# Reading a Ribonuclease Surface: How Substitutions in a Minibinder Change Its Predicted Fit

How does a small protein hold a surface that is greasy in one place and charged in the next? That is the problem posed by ribonuclease VapC from Eisenbacteria bacterium. VapC proteins are known as the toxin halves of bacterial toxin–antitoxin pairs. The site mixes alanine, valine, leucine and phenylalanine with acidic residues, arginines and histidines. A binder must bury its own greasy side chains without leaving charges badly matched.

The binder here is a 93-residue minibinder. Structures and outcomes alike are computed, not measured: each reported effect rests on how a prediction model judges the modelled interface. Whether any of these designs binds in reality is unknown.

Target, ribonuclease VapC: MVAVDLSLLAYAVNRFAPEHPRAAGVLEDLANGGHPWALPWPALHEFLDLVTHPHAVARPLEPGDAWGFLERLIASPSAHPLGPTDRHGAVLAETLASPDAAGPGLATAVVLREHGVRELLSADRGMARFAFLTVRDPLREPWSPAAPPARRYRVLSPRPPRR

Starting minibinder: MRRRRSSGFGDPNFDPDNELQQDIFKLFADNGSKDLDETVEKILEIFKRHGLDLSDEEGRKVLKSILKFYEDYRGSDYAKKLFKAFLKAYREQ

The two are predicted to dock like this:
Amino acid sequence: MVAVDLSLLAYAVNRFAPEHPRAAGVLEDLANGGHPWALPWPALHEFLDLVTHPHAVARPLEPGDAWGFLERLIASPSAHPLGPTDRHGAVLAETLASPDAAGPGLATAVVLREHGVRELLSADRGMARFAFLTVRDPLREPWSPAAPPARRYRVLSPRPPRR
Amino acid sequence: MRRRRSSGFGDPNFDPDNELQQDIFKLFADNGSKDLDETVEKILEIFKRHGLDLSDEEGRKVLKSILKFYEDYRGSDYAKKLFKAFLKAYREQ
């Protein structure tokens, strides 16, 4: 099972970033594929905070639109939203024993650790500080799931609305 | 009228010509556990690339917006340290 974080979600909604086609394509392949993949809830909340923030973007998304994007990803049969378990506090304490653990992405890393998810697709090099994660940057290195079905015209990427 | 059902994908109100806002967005999208010096360097590059200057109102507004996001995201102590480190590096260019 591979996870995604804030970085891919953010680029997937920003059609004008050069990274957008690649990020959207990775999410489409995951969502339309048959292999299980993870949506860690801390990363979903970071996404909502970023794309609706009045100082982070010139034209913040409406909260309902930002949630609508996440809701479409969660609706994928292969998507697994992951939240804290009753082990979260113990796993957090173990993770904080590492010198550079604190900071953004910690909650995502801890949730992935307690669920035994080891692979993370992320453009955020800071995620590599977690030794229990194998971090791949699909925006700099080629990556794909196992042979997915042929792409559908209508996908989760930022394509024109059907209306 | 509000465009509630627009997902942001193809949103006609998103400004494609605002390269400064794209660079600021990328700063925050890659917002993992980065050391303070790396964050300062990225902000300095944004200032250089877009001709921003703290003597101008636009440069001060951009810095304030970046610091406000980091204050909301990482707390007041981090934002204060980032501000001091940025000013030091900015003056030394």

In the starting model, binder residues F25 and F28 on helix 1 and F69 on helix 3 cover greasy target residues such as A10, L50, A56 and V57. Around them lie polar contacts: binder K26 forms a salt bridge with target E19, binder D72 hydrogen-bonds to target H53, and the backbone of binder G32 hydrogen-bonds to target D124. Each design below changes the best design so far, and its substitutions are kept only if it is predicted to do better.

## 1. R2M, P12D and F14S

Does the variant carrying R2M, P12D and F14S, all in the binder's N-terminal loop, enhance binding to the target? No, it is predicted to reduce binding, so the starting design stays the best so far.

Before the change, R2 and P12 have no steady contact with the target, while F14 lies against target F16. In the variant, none of the three new residues settles into a position the model trusts. Serine is small and polar, so losing the aromatic contact at position 14 may contribute. With three substitutions made together, though, the blame cannot be assigned to one.

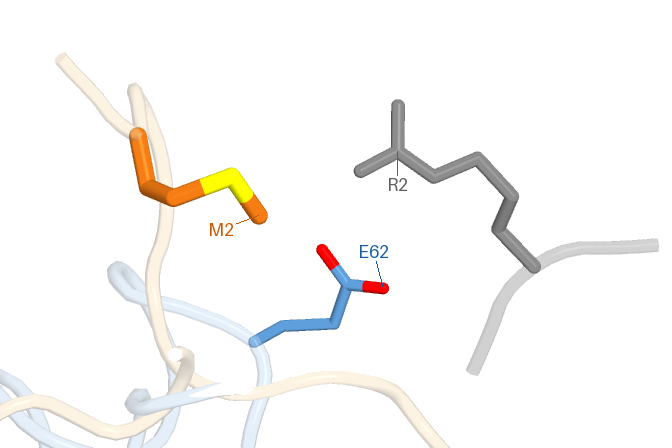
Close-up of R2M, laid onto the earlier design's pose, with the old side chain gray, the new one orange and target residue E62 blue. The close-ups each come from a single predicted structure, whose polar contacts are dashed; the text follows the consensus of the predictions, so the two can differ.

## 2. K26N

Choose one label for K26N, on helix 1 of the binder: beneficial, detrimental or neutral? Detrimental, by prediction. The starting design remains the best so far.

Lysine 26 is positively charged and forms a salt bridge with the target's E19. Asparagine is polar but uncharged, so it cannot replace that salt bridge, and the model finds no dependable placement for it. The likely reason for the loss is the missing positive charge opposite an acidic residue.

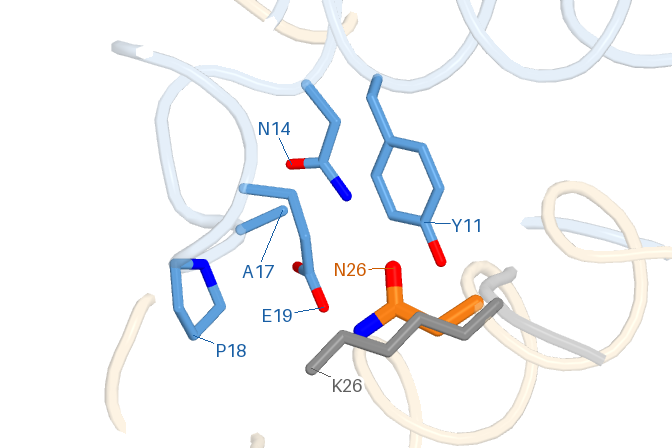
Close-up of K26N, with target residues Y11, N14, A17, P18 and E19 drawn.

## 3. F14M, Q22S and K68Y

Is the combination of F14M in the loop, Q22S on helix 1 and K68Y on helix 3 tolerated without loss of affinity? Yes, predicted affinity is about unchanged. The substitutions are not carried forward.

The contacts shift a good deal. F14 touches target F16, whereas M14 reaches a greasy group: V13, V51, V57 and L61. Q22 hydrogen-bonds to target N14 and touches F16; S22 keeps only the contact with F16. At position 68, both lysine and tyrosine lie against target H55.

The whole pose also moves. Binder D17 gains a salt bridge with target R59, while binder A29 and D30 lose their contacts with target Y11. Gains and losses may roughly cancel, but the combination does not show what each substitution does alone.

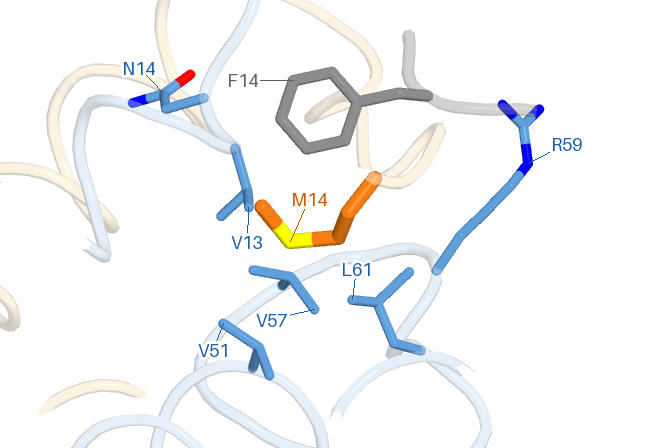
Close-up of F14M, with the old binder laid onto the new pose and target residues V13, N14, V51, V57, R59 and L61 drawn.

## 4. D72A

How does D72A, on helix 3 of the binder, stack up against the best design so far? Behind it, according to the prediction, so D72 is retained.

Aspartate 72 hydrogen-bonds to the target's H53. Alanine has only a methyl group and cannot form a side-chain hydrogen bond, and the model does not place it with any certainty. Losing that polar partner for the histidine is the simplest explanation.

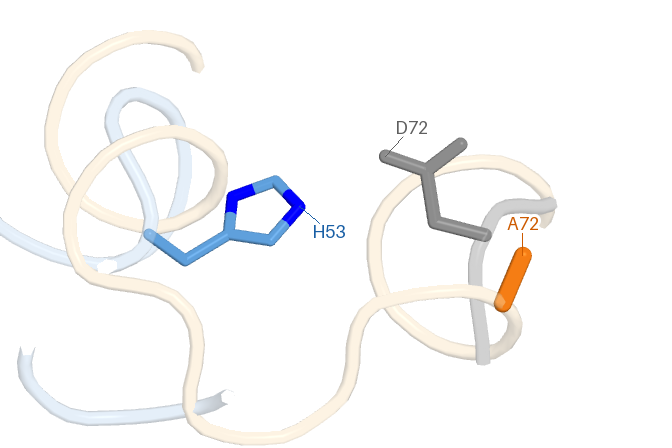
Close-up of D72A, laid onto the earlier design's pose, with target residue H53 drawn.

## 5. A29V

What is the consequence of A29V, on helix 1 of the binder, for target engagement? Probably stronger engagement: the variant is predicted to do better and becomes the best design so far.

Alanine 29 touches only Y11 of the target. Valine keeps that contact and adds S7 and A10, while the pose shifts somewhat. Valine is larger and still greasy, so the gain plausibly comes from covering more of this patch.

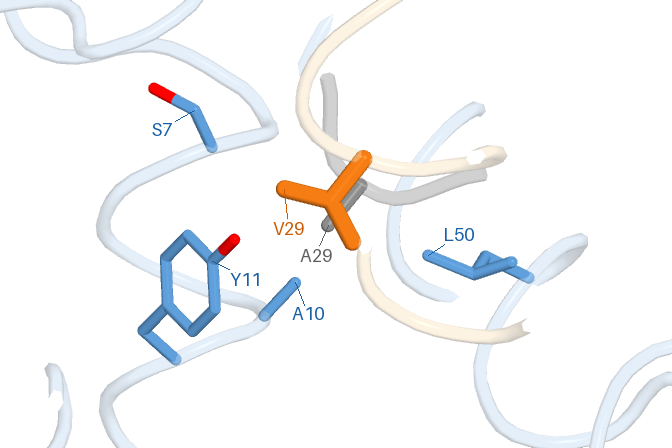
Close-up of A29V, with target residues S7, A10, Y11 and L50 drawn.

## 6. S6T

Would you classify S6T, in the binder's N-terminal loop, as affinity-enhancing, affinity-reducing or neutral toward the target? Neutral, by prediction. The best design so far, now carrying V29, is unchanged.

Neither serine nor threonine makes a steady contact with the target here. The two side chains are also alike, both small and bearing a hydroxyl, so a flat result is unsurprising.

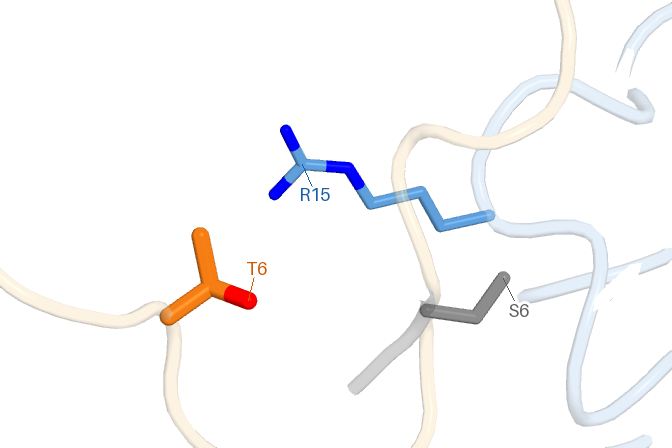
Close-up of S6T, with the old binder laid onto the new pose and target residue R15 drawn.

## 7. D30F

Does D30F, in the loop after helix 1 of the binder, enhance binding? No, predicted binding is about the same, and D30 stays in the best design so far.

Aspartate 30 hydrogen-bonds to target Y11. Phenylalanine cannot do so through its side chain, but it lies against Y11, A123 and D124 instead. Elsewhere, binder P12 gains a contact with target F16, and binder N13 one with target R59. Perhaps the added aromatic surface only makes up for the lost hydrogen bond.

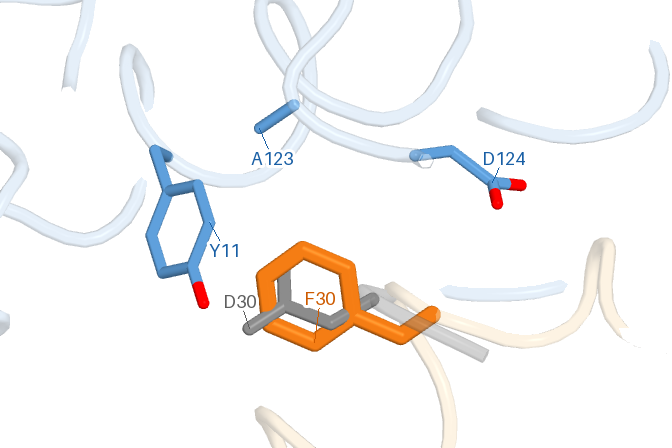
Close-up of D30F, with target residues Y11, A123 and D124 drawn.

## 8. G32S

Which label fits G32S, in the same loop: beneficial, detrimental or neutral? Beneficial, by prediction. S32 joins V29 in the best design so far.

Glycine 32 has no side chain, and its contact is a backbone hydrogen bond to target D124. Serine keeps that bond and adds another from its backbone to R129. Its side chain hydrogen-bonds to D124 and to the backbone of M127, and it also touches P104 and G126.

Nearby, the side chain of binder K34 now hydrogen-bonds to the backbone of target A102. Less favorably, binder D30 sits close to D124, which carries the same charge. The overall gain probably reflects the small hydroxyl side chain, which gives this polar corner an extra partner.

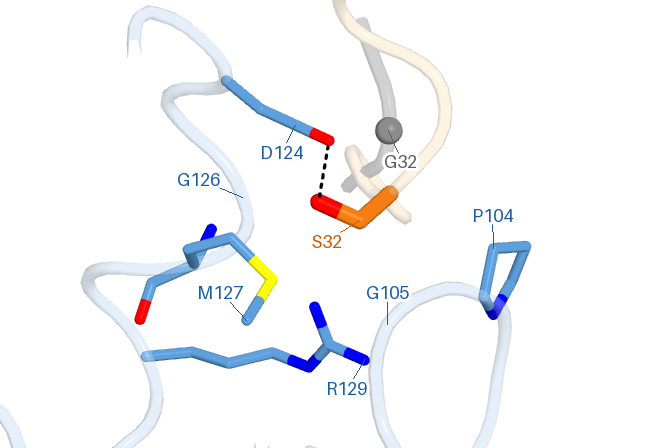
Close-up of G32S, with target residues P104, G105, D124, G126, M127 and R129 drawn.

## 9. R74W

Is R74W, on helix 3 of the binder, tolerated without loss of affinity? No, some affinity is predicted to be lost. R74 stays in the best design so far.

The contact at this position does not explain the result, since both arginine and tryptophan lie against target P104. The differences appear elsewhere. Binder S32 loses its contact with G126 and its hydrogen bond to the backbone of M127, and binder F14 loses target F16, while binder N13 gains L61. One possibility is that the bulky tryptophan disturbs the fit around it.

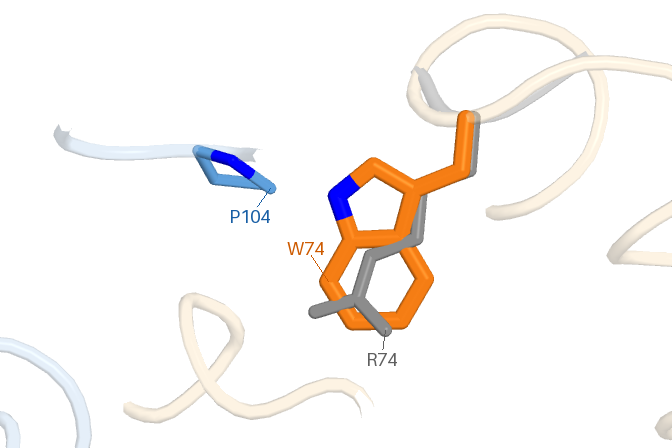
Close-up of R74W, with target residue P104 drawn.

## 10. K26L

How does K26L, back on helix 1 of the binder, compare with the best design so far? Far behind it, by prediction, so K26 is kept.

In the current best design, K26 touches target Y11 as well as forming the salt bridge with E19. Leucine offers greasy bulk but no charge, and the model cannot place it reliably. As with asparagine, the probable problem is that E19 loses its positive partner.

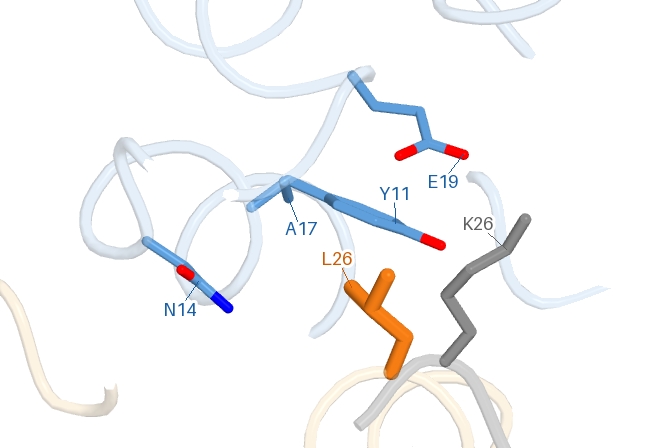
Close-up of K26L, with target residues Y11, N14, A17 and E19 drawn.

## 11. Y73M

What does Y73M, on helix 3 of the binder, do to target engagement? It probably strengthens it. M73 joins V29 and S32 in the best design so far.

Tyrosine 73 touches D49 and H53 of the target, and its side chain hydrogen-bonds to the backbone of D49. Methionine keeps the two contacts but gives up the hydrogen bond, so its own contacts do not account for the improvement. The pose shifts, however, and binder N31 now touches target L6 and hydrogen-bonds to E46. Those gains may be what tips the balance.

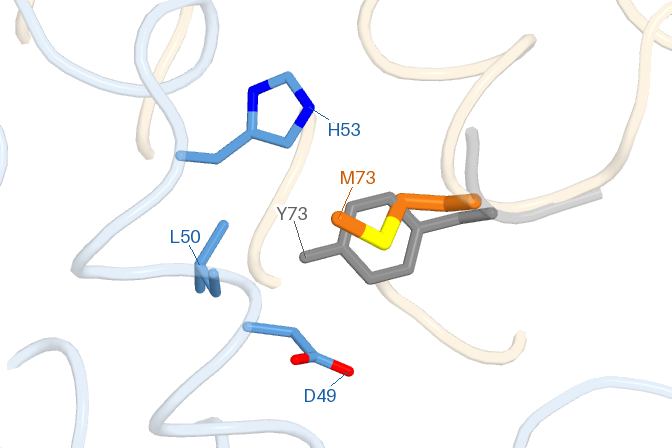
Close-up of Y73M, with target residues D49, L50 and H53 drawn.

## 12. K26N

With V29, S32 and M73 in place, is K26N now affinity-enhancing, affinity-reducing or neutral? Affinity-reducing, and the predicted loss is large. K26 stays.

This time the asparagine finds a partner, as its side chain hydrogen-bonds to target Y11. The salt bridge between K26 and E19 is still lost, and the pose shifts. A new neutral hydrogen bond apparently does not make up for the missing charge.

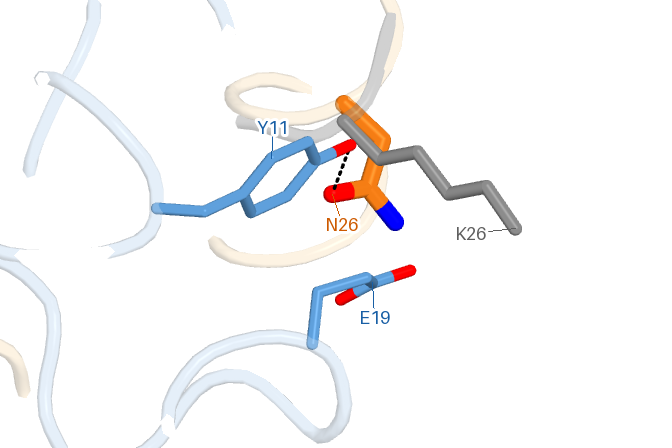
Close-up of K26N, with target residues Y11 and E19 drawn.

## 13. P12E, F25Y and D30S

Does combining P12E in the N-terminal loop, F25Y on helix 1 and D30S in the following loop enhance binding? Yes, it is predicted to, and all three substitutions enter the best design so far.

At position 25, phenylalanine touches A10, Y11, N14 and V57 of the target. Tyrosine keeps most of these, exchanges Y11 for L50, and adds a side-chain hydrogen bond to the backbone of A10. At position 30, serine removes the negative charge that sat near target D124. At position 12, both proline and glutamate only graze R59.

Binder Q21 also gains a hydrogen bond to the backbone of H55. The new hydroxyl and the relieved charge clash are both plausible contributors, but no variant here separates them.

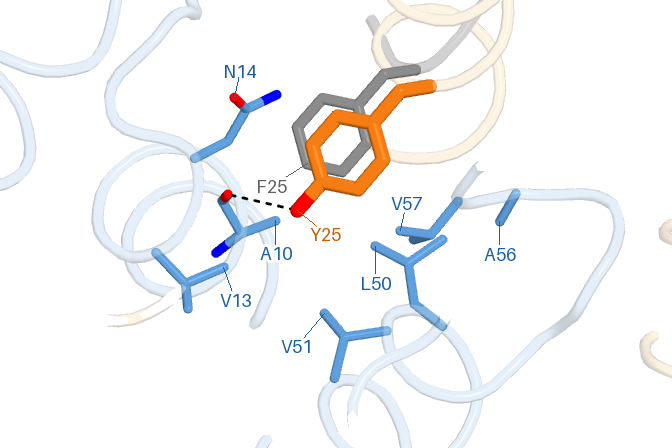
Close-up of F25Y, with target residues A10, V13, N14, L50, V51, A56 and V57 drawn.

## 14. F9W

Beneficial, detrimental or neutral: which suits F9W, in the binder's N-terminal loop? Neutral, by prediction, so F9 remains.

Phenylalanine 9 now lies against D65, F69 and R72 of the target. Tryptophan keeps F69 and R72 but loses D65. Both are large aromatic side chains, which probably explains why the exchange matters so little.

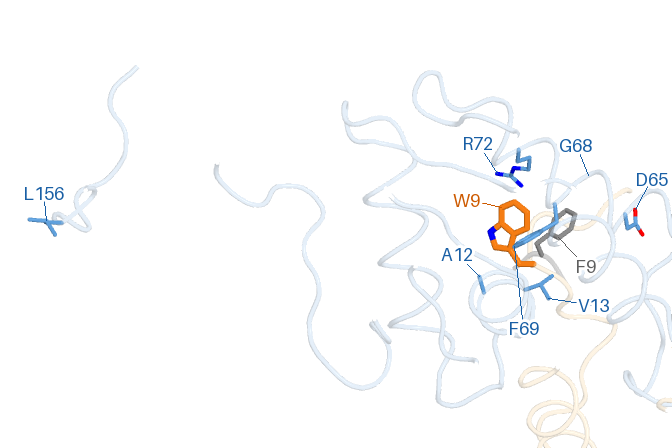
Close-up of F9W, with target residues A12, V13, D65, G68, F69, R72 and L156 drawn.

## 15. P16R

Is P16R, in the loop before helix 1 of the binder, tolerated without loss of affinity? Yes, with predicted affinity about unchanged. P16 is kept.

Proline and arginine both lie against target F16, and the arginine gains no salt bridge. That unchanged contact fits the flat result.

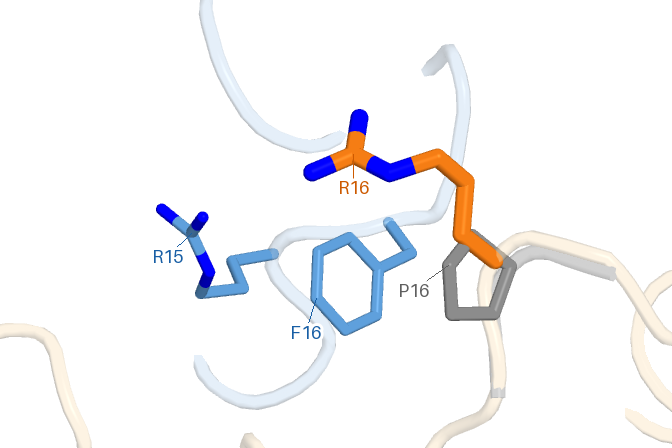
Close-up of P16R, with target residues R15 and F16 drawn.

## What this target wants from a binder

The overall best design is the one that carries P12E, F25Y, A29V, D30S, G32S and Y73M together. It is predicted to be far better than the starting design, with a confidently modelled interface.

Best design: MRRRRSSGFGDENFDPDNELQQDIYKLFVSNSSKDLDETVEKILEIFKRHGLDLSDEEGRKVLKSILKFYEDMRGSDYAKKLFKAFLKAYREQ

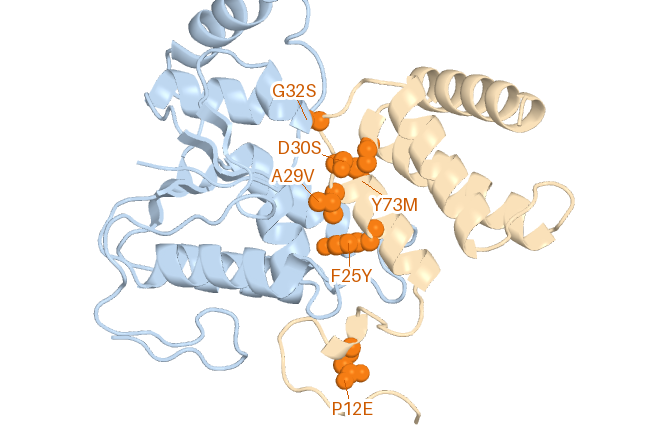
The whole final complex, with the target pale blue, the binder pale orange and the side chains that differ from the start shown as orange spheres.

The predictions favor, above all, a positive charge at binder position 26, facing target E19. Neither asparagine nor leucine replaces lysine there, and asparagine fails in two different backgrounds. They also favor an aspartate at position 72 to pair with target H53, though alanine is the only alternative tried.

Along helix 1, position 29 favors a modest greasy side chain: valine over alanine, against S7, A10 and Y11. Position 25 suits an aromatic residue, and tyrosine's hydroxyl may help, although it arrived with two other substitutions.

In the loop that follows, position 32 favors a small hydroxyl side chain near D124 and M127. At position 30, a negative charge near D124 looks worth avoiding, but that advice is tentative: phenylalanine was neutral there, and serine was tested only in combination.

On helix 3, methionine is favored over tyrosine at position 73, perhaps through the shifted pose, and arginine over bulky tryptophan at position 74. Position 14 probably prefers a greasy side chain to serine, again judged only from combinations. Positions 6, 9 and 16 tolerate the single changes tried, so they offer less to gain from similar swaps.

The broad lesson is to match the target's charges first, then fill its greasy patches with side chains that fit.